The target is the ATP-binding protein of an ABC transporter from Eubacteriales.

Target sequence: MKKLKETENSMIEMKNVSYSIEEGGKKRTLLKNITGSLEKGKISIISGPSGSGKTTLLYAIAGLLDDVEGSIVVDGTDITGLSSRKKNDYRLNNMSLIFQNLNLFSFMNVEDNILVPLYLTGKGIDKEVKERIKYYLDLMKLGQIQDKSIQTLSGGEQQRVAIIRALIGHPKVILCDEPTASLDSENVALFMETLENIRKEMDSTFVIVTHDSRVLCHGDHKITIVDGELHEEQREQPVFDARTV

Starting minibinder sequence: MDLERVFRRMEDWVERADSDEAAYILYRSFRGYLRQQLGFYGYSDEEIDEEHEELRRHFERALERARRRLRQ

In silico complex, binder last:
Amino acid sequence: MKKLKETENSMIEMKNVSYSIEEGGKKRTLLKNITGSLEKGKISIISGPSGSGKTTLLYAIAGLLDDVEGSIVVDGTDITGLSSRKKNDYRLNNMSLIFQNLNLFSFMNVEDNILVPLYLTGKGIDKEVKERIKYYLDLMKLGQIQDKSIQTLSGGEQQRVAIIRALIGHPKVILCDEPTASLDSENVALFMETLENIRKEMDSTFVIVTHDSRVLCHGDHKITIVDGELHEEQREQPVFDARTV
Amino acid sequence: MDLERVFRRMEDWVERADSDEAAYILYRSFRGYLRQQLGFYGYSDEEIDEEHEELRRHFERALERARRRLRQ
Repeated sequence: MKKLKETENSMIEMKNVSYSIEEGGKKRTLLKNITGSLEKGKISIISGPSGSGKTTLLYAIAGLLDDVEGSIVVDGTDITGLSSRKKNDYRLNNMSLIFQNLNLFSFMNVEDNILVPLYLTGKGIDKEVKERIKYYLDLMKLGQIQDKSIQTLSGGEQQRVAIIRALIGHPKVILCDEPTASLDSENVALFMETLENIRKEMDSTFVIVTHDSRVLCHGDHKITIVDGELHEEQREQPVFDARTV
Repeated sequence: MDLERVFRRMEDWVERADSDEAAYILYRSFRGYLRQQLGFYGYSDEEIDEEHEELRRHFERALERARRRLRQ
């Protein structure tokens, strides 16, 4: 256990992670001996073609898959060793997920939209939570719009509200599954800029699974998965600087 | 998980809806969000279906109250 935590900067450590399913009597291996780490307070991008295993890897990290081989340690907790019930409790308290469909409630105000995850988890809504909403709204340059209807917001503003909703429970890691697939290029850029600002201010950890080329020039760490195998990208000669896109 | 608080918040907004259309759009949004989140938190499809039925009952009661208000 002490030897597995050689760096204090890792949020997610994966060692020999493999995952297979049975389809029509045949074993199909979706993840093949994945070893790597994702740093605390960074935006990590997992890219790959359709069917490469990137979503499967995200779900393995989230503890949503049974019978994952190897180990996945999230902030010092070996989630692959937890029972199903304890995995569910871990996700509830430590993780949030951003989907491509935001599912904001058009006829509710901004504050109620942000608070819904806390209702789900049973966490209290007190003065500290209200102050945290105020802080996040300022951080994301939205102004104090708690009472505004979601319908009055632009698409980019709604997107930032959805990000605040994902953050309000103070998760250790935010998982994003194709979060830009339905966005135009301006809103993709805005999404990524917003995450970078949050990362800088809060040391928040993001893991983004995507094949969207508009996202690939961003982030702190890019890894590629092809046919269930992990490939690291070199950073010596960047194709695009995050500042120039 | 405290789903009753979620259901009550939906009721509050449904009761203030200006039309049946607005109320149904809101209800569908809650239904979609709930499926997405409950799935992530480990609920089975059957468990999610049960919660959707409870949400529907809350919605129908709130919609009835909204319709009474609008008739006044």

All structures and effects on binding are computed rather than measured, and may be mistaken.

## Variant 1: Trp13Tyr + Ala66Met

Trp13, in the binder's first helix, rests against target Met108 and hydrogen-bonds to Asp112, while Ala66 in its third helix has no lasting contact. Trp13Tyr + Ala66Met is predicted to leave binding essentially unchanged, so the starting design remains the incumbent. Tyrosine keeps both partners and adds target Phe107 and a hydrogen bond to the Asn109 backbone, apparently standing in for tryptophan. Met66 stays off the interface.

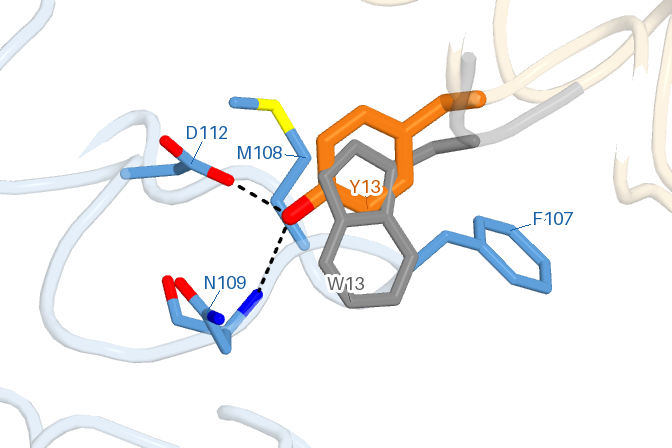
Trp13Tyr beside target Phe107, Met108, Asn109 and Asp112, with the old side chain gray, the new one orange and target residues blue. Throughout, dashed lines are the polar contacts of just the one model drawn; the discussion ignores those that don't recur across predictions.

## Variant 2: Trp13Ala + Phe40Tyr

Here Trp13 is cut back to alanine, and a hydroxyl is added to Phe40, which projects from the second helix into a target pocket of Leu64, Arg91, Met95, Ser96, Leu97 and Leu175. Expected affinity is about the same, and neither mutation is kept. Ala13 touches only target Phe107, and Tyr40 retains Leu64, Arg91 and Leu97. The contacts do not explain why these losses are tolerated.

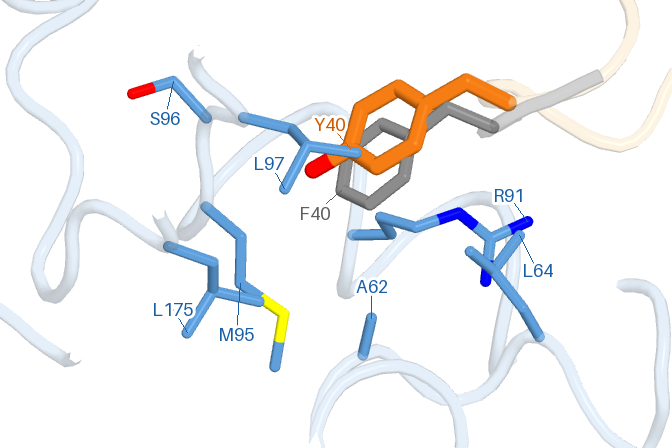
Phe40Tyr among target Leu64, Arg91, Met95 and Leu97.

## Variant 3: Leu3Ile + Ser29Gln

Binder Leu3 only grazes target Leu120, and Ser29, in the second helix, lies against target Phe105. Leu3Ile + Ser29Gln is predicted to improve binding and becomes the incumbent. Ile3 remains marginal, whereas Gln29 keeps the Phe105 contact and hydrogen-bonds to both backbone and side chain of target Ser106. The reach of the longer amide is a plausible cause, although the two mutations are not tested separately.

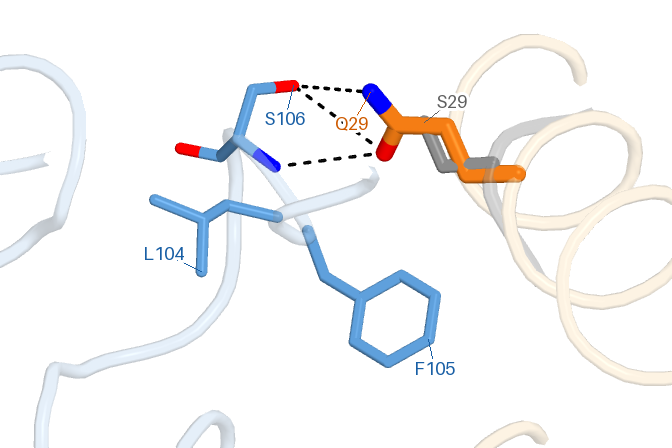
Ser29Gln beside target Leu104, Phe105 and Ser106.

## Variant 4: Phe40Glu

Phe40Glu replaces the ring that sits among target Leu64, Arg91, Met95, Ser96 and Leu97. It is predicted to weaken binding greatly and is discarded. The binder can no longer be placed reliably on the target. Burying a carboxylate in this largely nonpolar pocket probably costs more than the nearby arginine could repay.

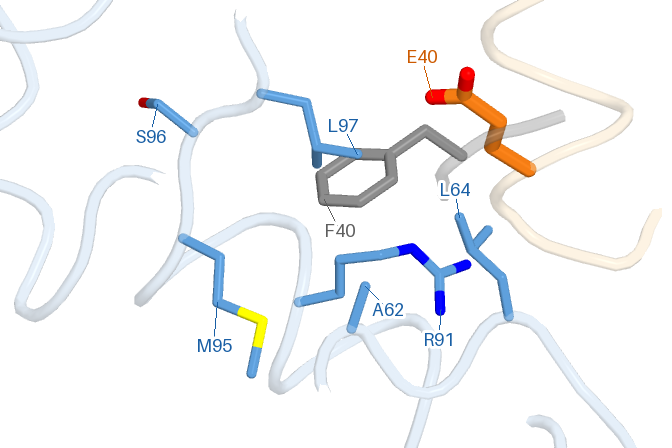
Phe40Glu with target Leu64, Arg91, Met95 and Leu97.

## Variant 5: Ile25Asp

Ile25, in the binder's second helix, leans on target Phe107. Changing it to aspartate is expected to reduce affinity, and the incumbent stands. Asp25 still meets that ring, but a short, charged side chain is likely a poorer partner for it, and aspartate also tends to destabilize helices.

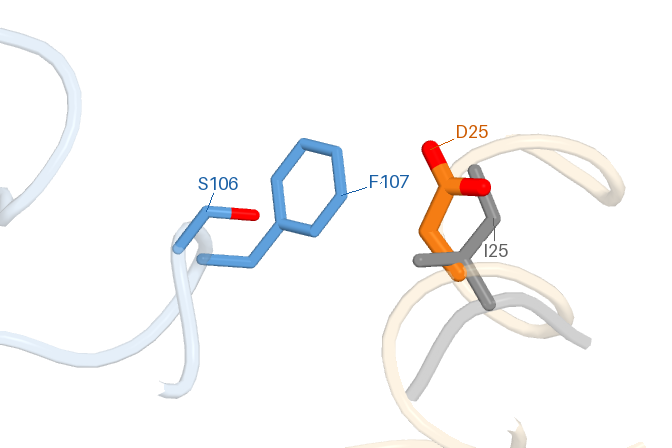
Ile25Asp next to target Ser106 and Phe107.

## Variant 6: Gln29Lys + Gly39Met

Binder Gln29 engages target Phe105 and Ser106, while Gly39, further along the same helix, just brushes target Leu64. Together, Gln29Lys + Gly39Met are predicted to strengthen binding, and both are carried forward. Lys29 has no persistent partner, and Met39 only skims target Leu64 and Arg91. The binder shifts, however, bringing its Val6 onto target Phe107 and Met108 and its Arg9 onto Phe107, while N-terminal contacts with target Leu120 and Lys123 lapse. The gain may reflect this repositioning, since the new side chains' own contacts do not account for it.

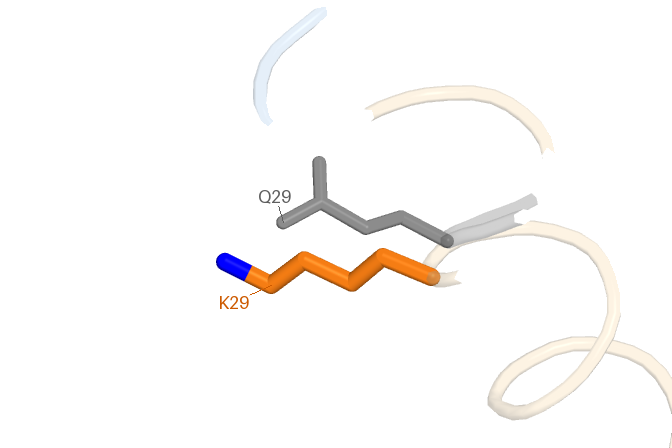
Gln29Lys, with the old binder laid onto the new pose and no target residue near enough to draw.

## Variant 7: Lys29Gln

Lys29Gln restores glutamine at a position now lacking a stable contact, leaving Met39 in place. The reversion is predicted to impair binding severely, so lysine stays. Gln29 does not recover its hydrogen bonds, binder Val6 and Met10 lose target Phe107, and binder Tyr33 loses target Asn101. Lysine thus matters in this background, perhaps through its charge or an influence on the pose.

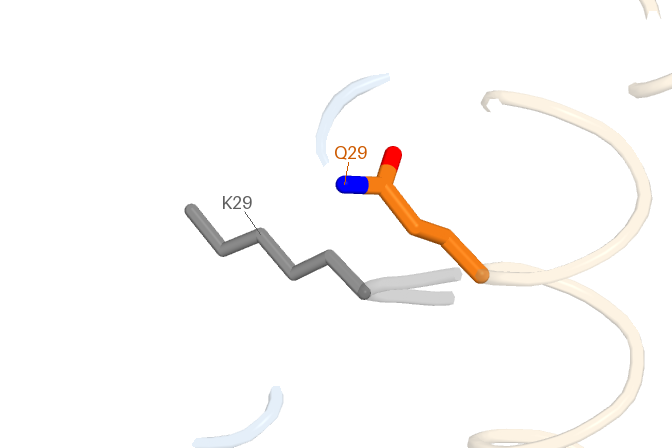
Lys29Gln, with no target residue close enough to be shown.

## Variant 8: Tyr33Phe + Phe40Gln

Binder Tyr33 lies along the target loop at Asn101, Asn103, Leu104 and Phe105, and Phe40 occupies its pocket. With Tyr33Phe + Phe40Gln, expected affinity is sharply reduced, and the pair is dropped. No dependable bound arrangement emerges. A polar residue at position 40 is the likelier cause, by analogy with Phe40Glu, but loss of the tyrosine hydroxyl may contribute.

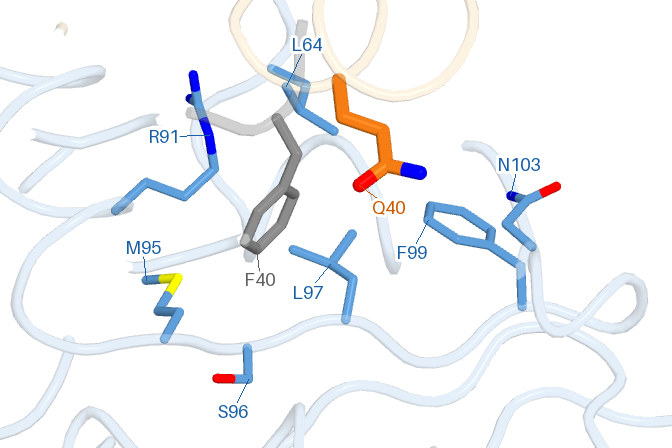
Phe40Gln with target Leu64, Arg91, Met95, Leu97 and Phe99.

## Variant 9: Val6Tyr + Met39Val

Val6, in the binder's first helix, contacts target Phe107, Met108 and Tyr119, while Met39 lightly touches target Leu64 and Arg91. Val6Tyr + Met39Val is predicted to weaken binding and is not retained. In a shifted pose, Tyr6 meets target Val116, Tyr119 and Leu120, Val39 grazes Leu64, and binder Arg9 and Met10 leave target Phe107. The bulky ring may displace the first helix, though its effect cannot be separated from that of Val39.

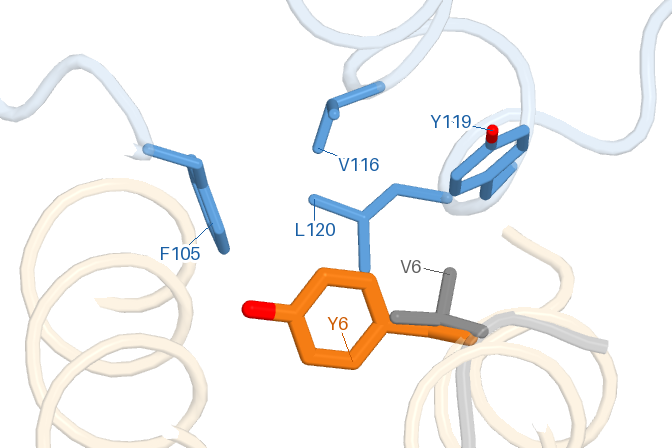
Val6Tyr near target Phe105, Val116, Tyr119 and Leu120, with the old binder laid onto the new pose.

## Variant 10: Met1Leu

The binder's first residue makes only glancing contact with target Tyr119. Met1Leu is expected to reduce affinity, leaving the incumbent in place. Leu1 brushes target Thr121, and as the pose moves, binder Val6 loses target Met108 and binder Tyr33 exchanges target Asn101 and a hydrogen bond to Asn103 for Val116 and Arg165. Local contacts offer no clear explanation.

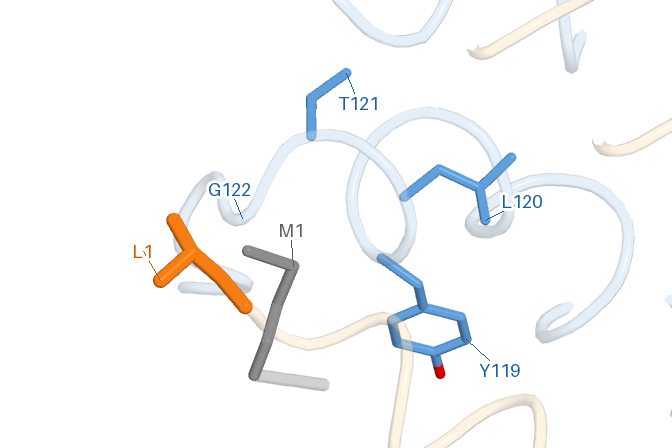
Met1Leu beside target Tyr119, Leu120, Thr121 and Gly122.

## Variant 11: Val6Ile + Arg9Leu

Binder Val6 and Arg9 both lie on target Phe107 and Met108; the valine also touches Tyr119, and the arginine forms a salt bridge with Asp112. Val6Ile + Arg9Leu is predicted to impair binding greatly and is set aside. The binder moves, placing Ile6 on target Tyr119 and Leu120 and Leu9 on Met108 and Tyr119. From this variant alone, either the added bulk or the missing salt bridge could be responsible.

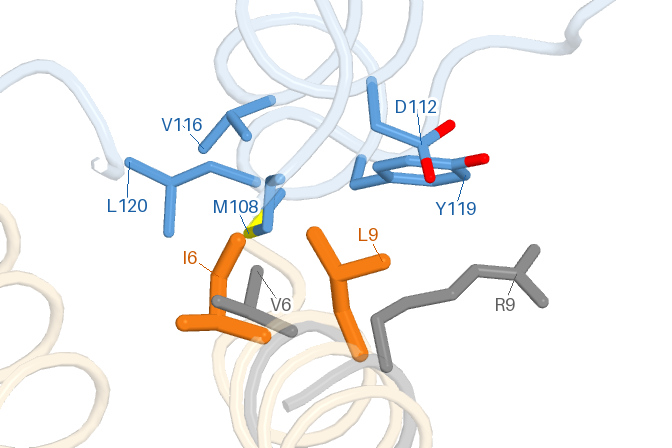
Val6Ile + Arg9Leu with target Met108, Asp112, Tyr119 and Leu120, the old binder laid onto the new pose.

## Variant 12: Arg9Leu + Phe40Trp

This variant replaces the arginine paired with target Asp112 and enlarges the ring held by target Arg91, Met95, Ser96 and Leu97. Binding is predicted to weaken, and the incumbent is unchanged. The pose shifts, with Leu9 again on target Met108 and Tyr119, while Trp40 additionally reaches target Ala62, Leu64 and Leu175. Wider contact need not mean a better fit, and the indole may crowd the pocket.

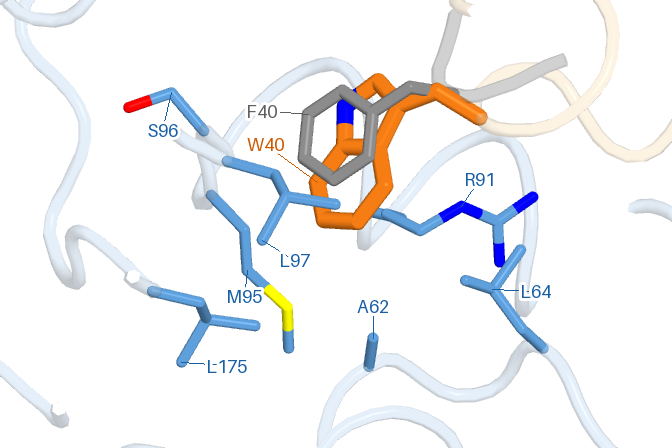
Phe40Trp among target Ala62, Leu64, Arg91, Leu97 and Leu175.

## Variant 13: Arg9Leu

Arg9Leu is now made alone, removing the side chain that touches target Phe107 and Met108 and pairs with Asp112. It is expected to enhance affinity greatly and becomes the incumbent. Leu9 nestles against target Met108, Asp112 and Tyr119. The pose shifts so that binder Met1 meets target Leu120 and Thr121, and binder Asp2 regains its backbone hydrogen bond with Leu120.

Compact nonpolar packing seems to suit this site better than the salt bridge does. The result also clarifies the two preceding variants: alongside Leu9, both Val6Ile and Phe40Trp are predicted to impair binding, which suggests size limits at both positions.

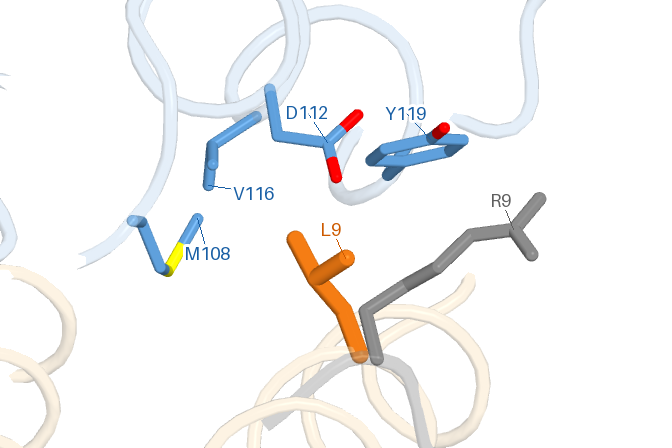
Arg9Leu with target Met108, Asp112, Val116 and Tyr119, the old binder laid onto the new pose.

## Variant 14: Arg5Glu + Phe30Met

Binder Arg5 lies against target Tyr119 and hydrogen-bonds to the Lys123 backbone, while Phe30 in the second helix covers target Phe105 and Met108. Arg5Glu + Phe30Met is predicted to weaken binding severely and is rejected. Glu5 has no lasting contact, Met30 trades target Met108 for Phe107, and the binder's first two residues release target Leu120. Glutamate cannot donate the hydrogen bond that arginine did, and methionine lacks a rigid ring, so both may contribute.

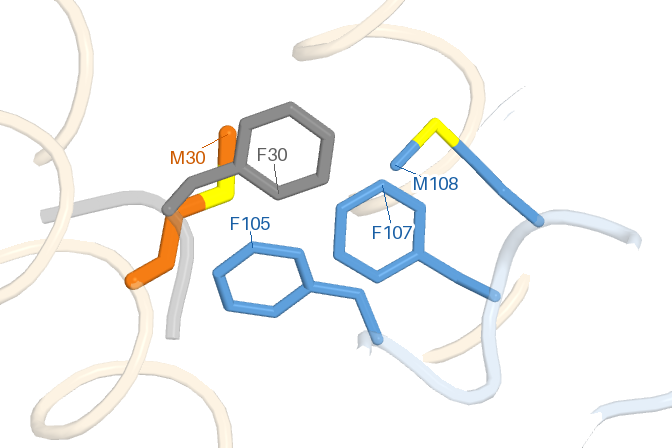
Phe30Met beside target Phe105, Phe107 and Met108.

## Variant 15: Phe30Leu

Phe30Leu changes only the ring over target Phe105 and Met108. Expected affinity is reduced, and phenylalanine is kept. Like methionine, Leu30 touches target Phe105 and Phe107 but misses Met108, and the binder's hydrogen bonds to the target backbone at Leu120 and Lys123 disappear. Hydrophobicity alone appears insufficient here, with the ring's shape perhaps helping to seat the binder.

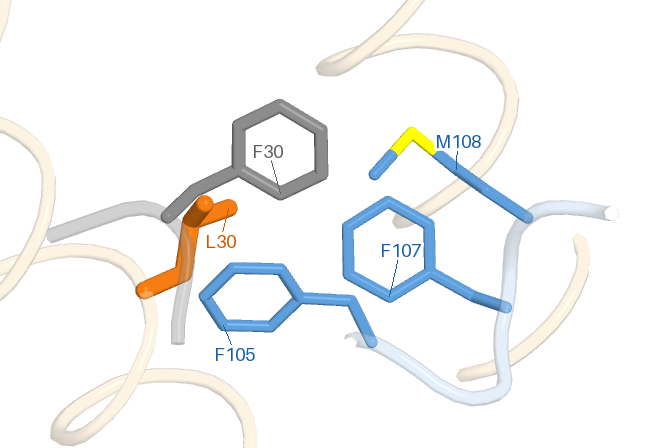
Phe30Leu beside target Phe105, Phe107 and Met108.

## Variant 16: Leu26Pro + Gln37His

In the binder's second helix, Leu26 contacts target Phe105, Phe107 and Met108, and Gln37 contacts target Leu120. Leu26Pro + Gln37His is predicted to impair binding and is not adopted. In the shifted pose, Pro26 keeps only Phe107, while His37 touches target Pro117 and Leu120. Proline probably distorts the helix as well as reducing packing, although the histidine's share is unknown.

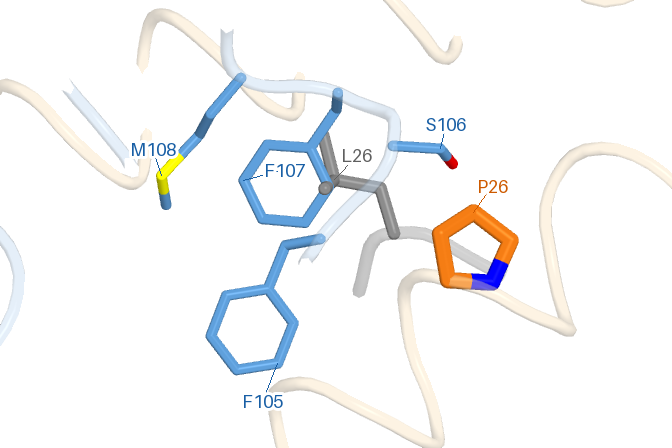
Leu26Pro with target Phe105, Ser106, Phe107 and Met108.

## The final design and the target's preferences

The best design is variant 13, which differs from the start by Leu3Ile + Arg9Leu + Ser29Lys + Gly39Met and is predicted to bind far more strongly.

Final sequence: MDIERVFRLMEDWVERADSDEAAYILYRKFRGYLRQQLMFYGYSDEEIDEEHEELRRHFERALERARRRLRQ

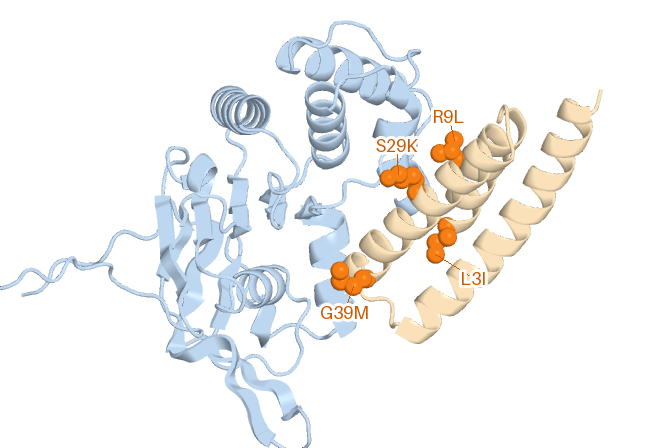
The final complex, with the target pale blue, the binder pale orange and side chains that differ from the start as orange spheres.

The predictions favor a binder that covers three largely nonpolar target regions. The pocket around target Leu64, Arg91, Met95 and Leu97 suits phenylalanine at binder position 40, with tyrosine tolerated in the one pairing tried. The target loop bearing Phe105, Phe107 and Met108 favors hydrophobic partners, namely binder Ile25, Leu26 and an aromatic Phe30. The surface around target Tyr119 and Leu120 favors a small valine at binder position 6 and leucine at 9, with binder Met1, Asp2 and Arg5 securing its edge.

Lysine is preferred to glutamine at binder position 29 when Met39 is present; in the final model, Lys29 touches target Asn103 and Phe105, and Met39 touches target Leu64 and Phe99. Binder position 13 appears permissive. The predictions argue against acidic residues at 25 and 40, extra bulk at 6 and 40, and leucine at 1 or 30. On the less certain evidence of paired mutations, they also disfavor glutamate at 5, proline at 26 and glutamine at 40.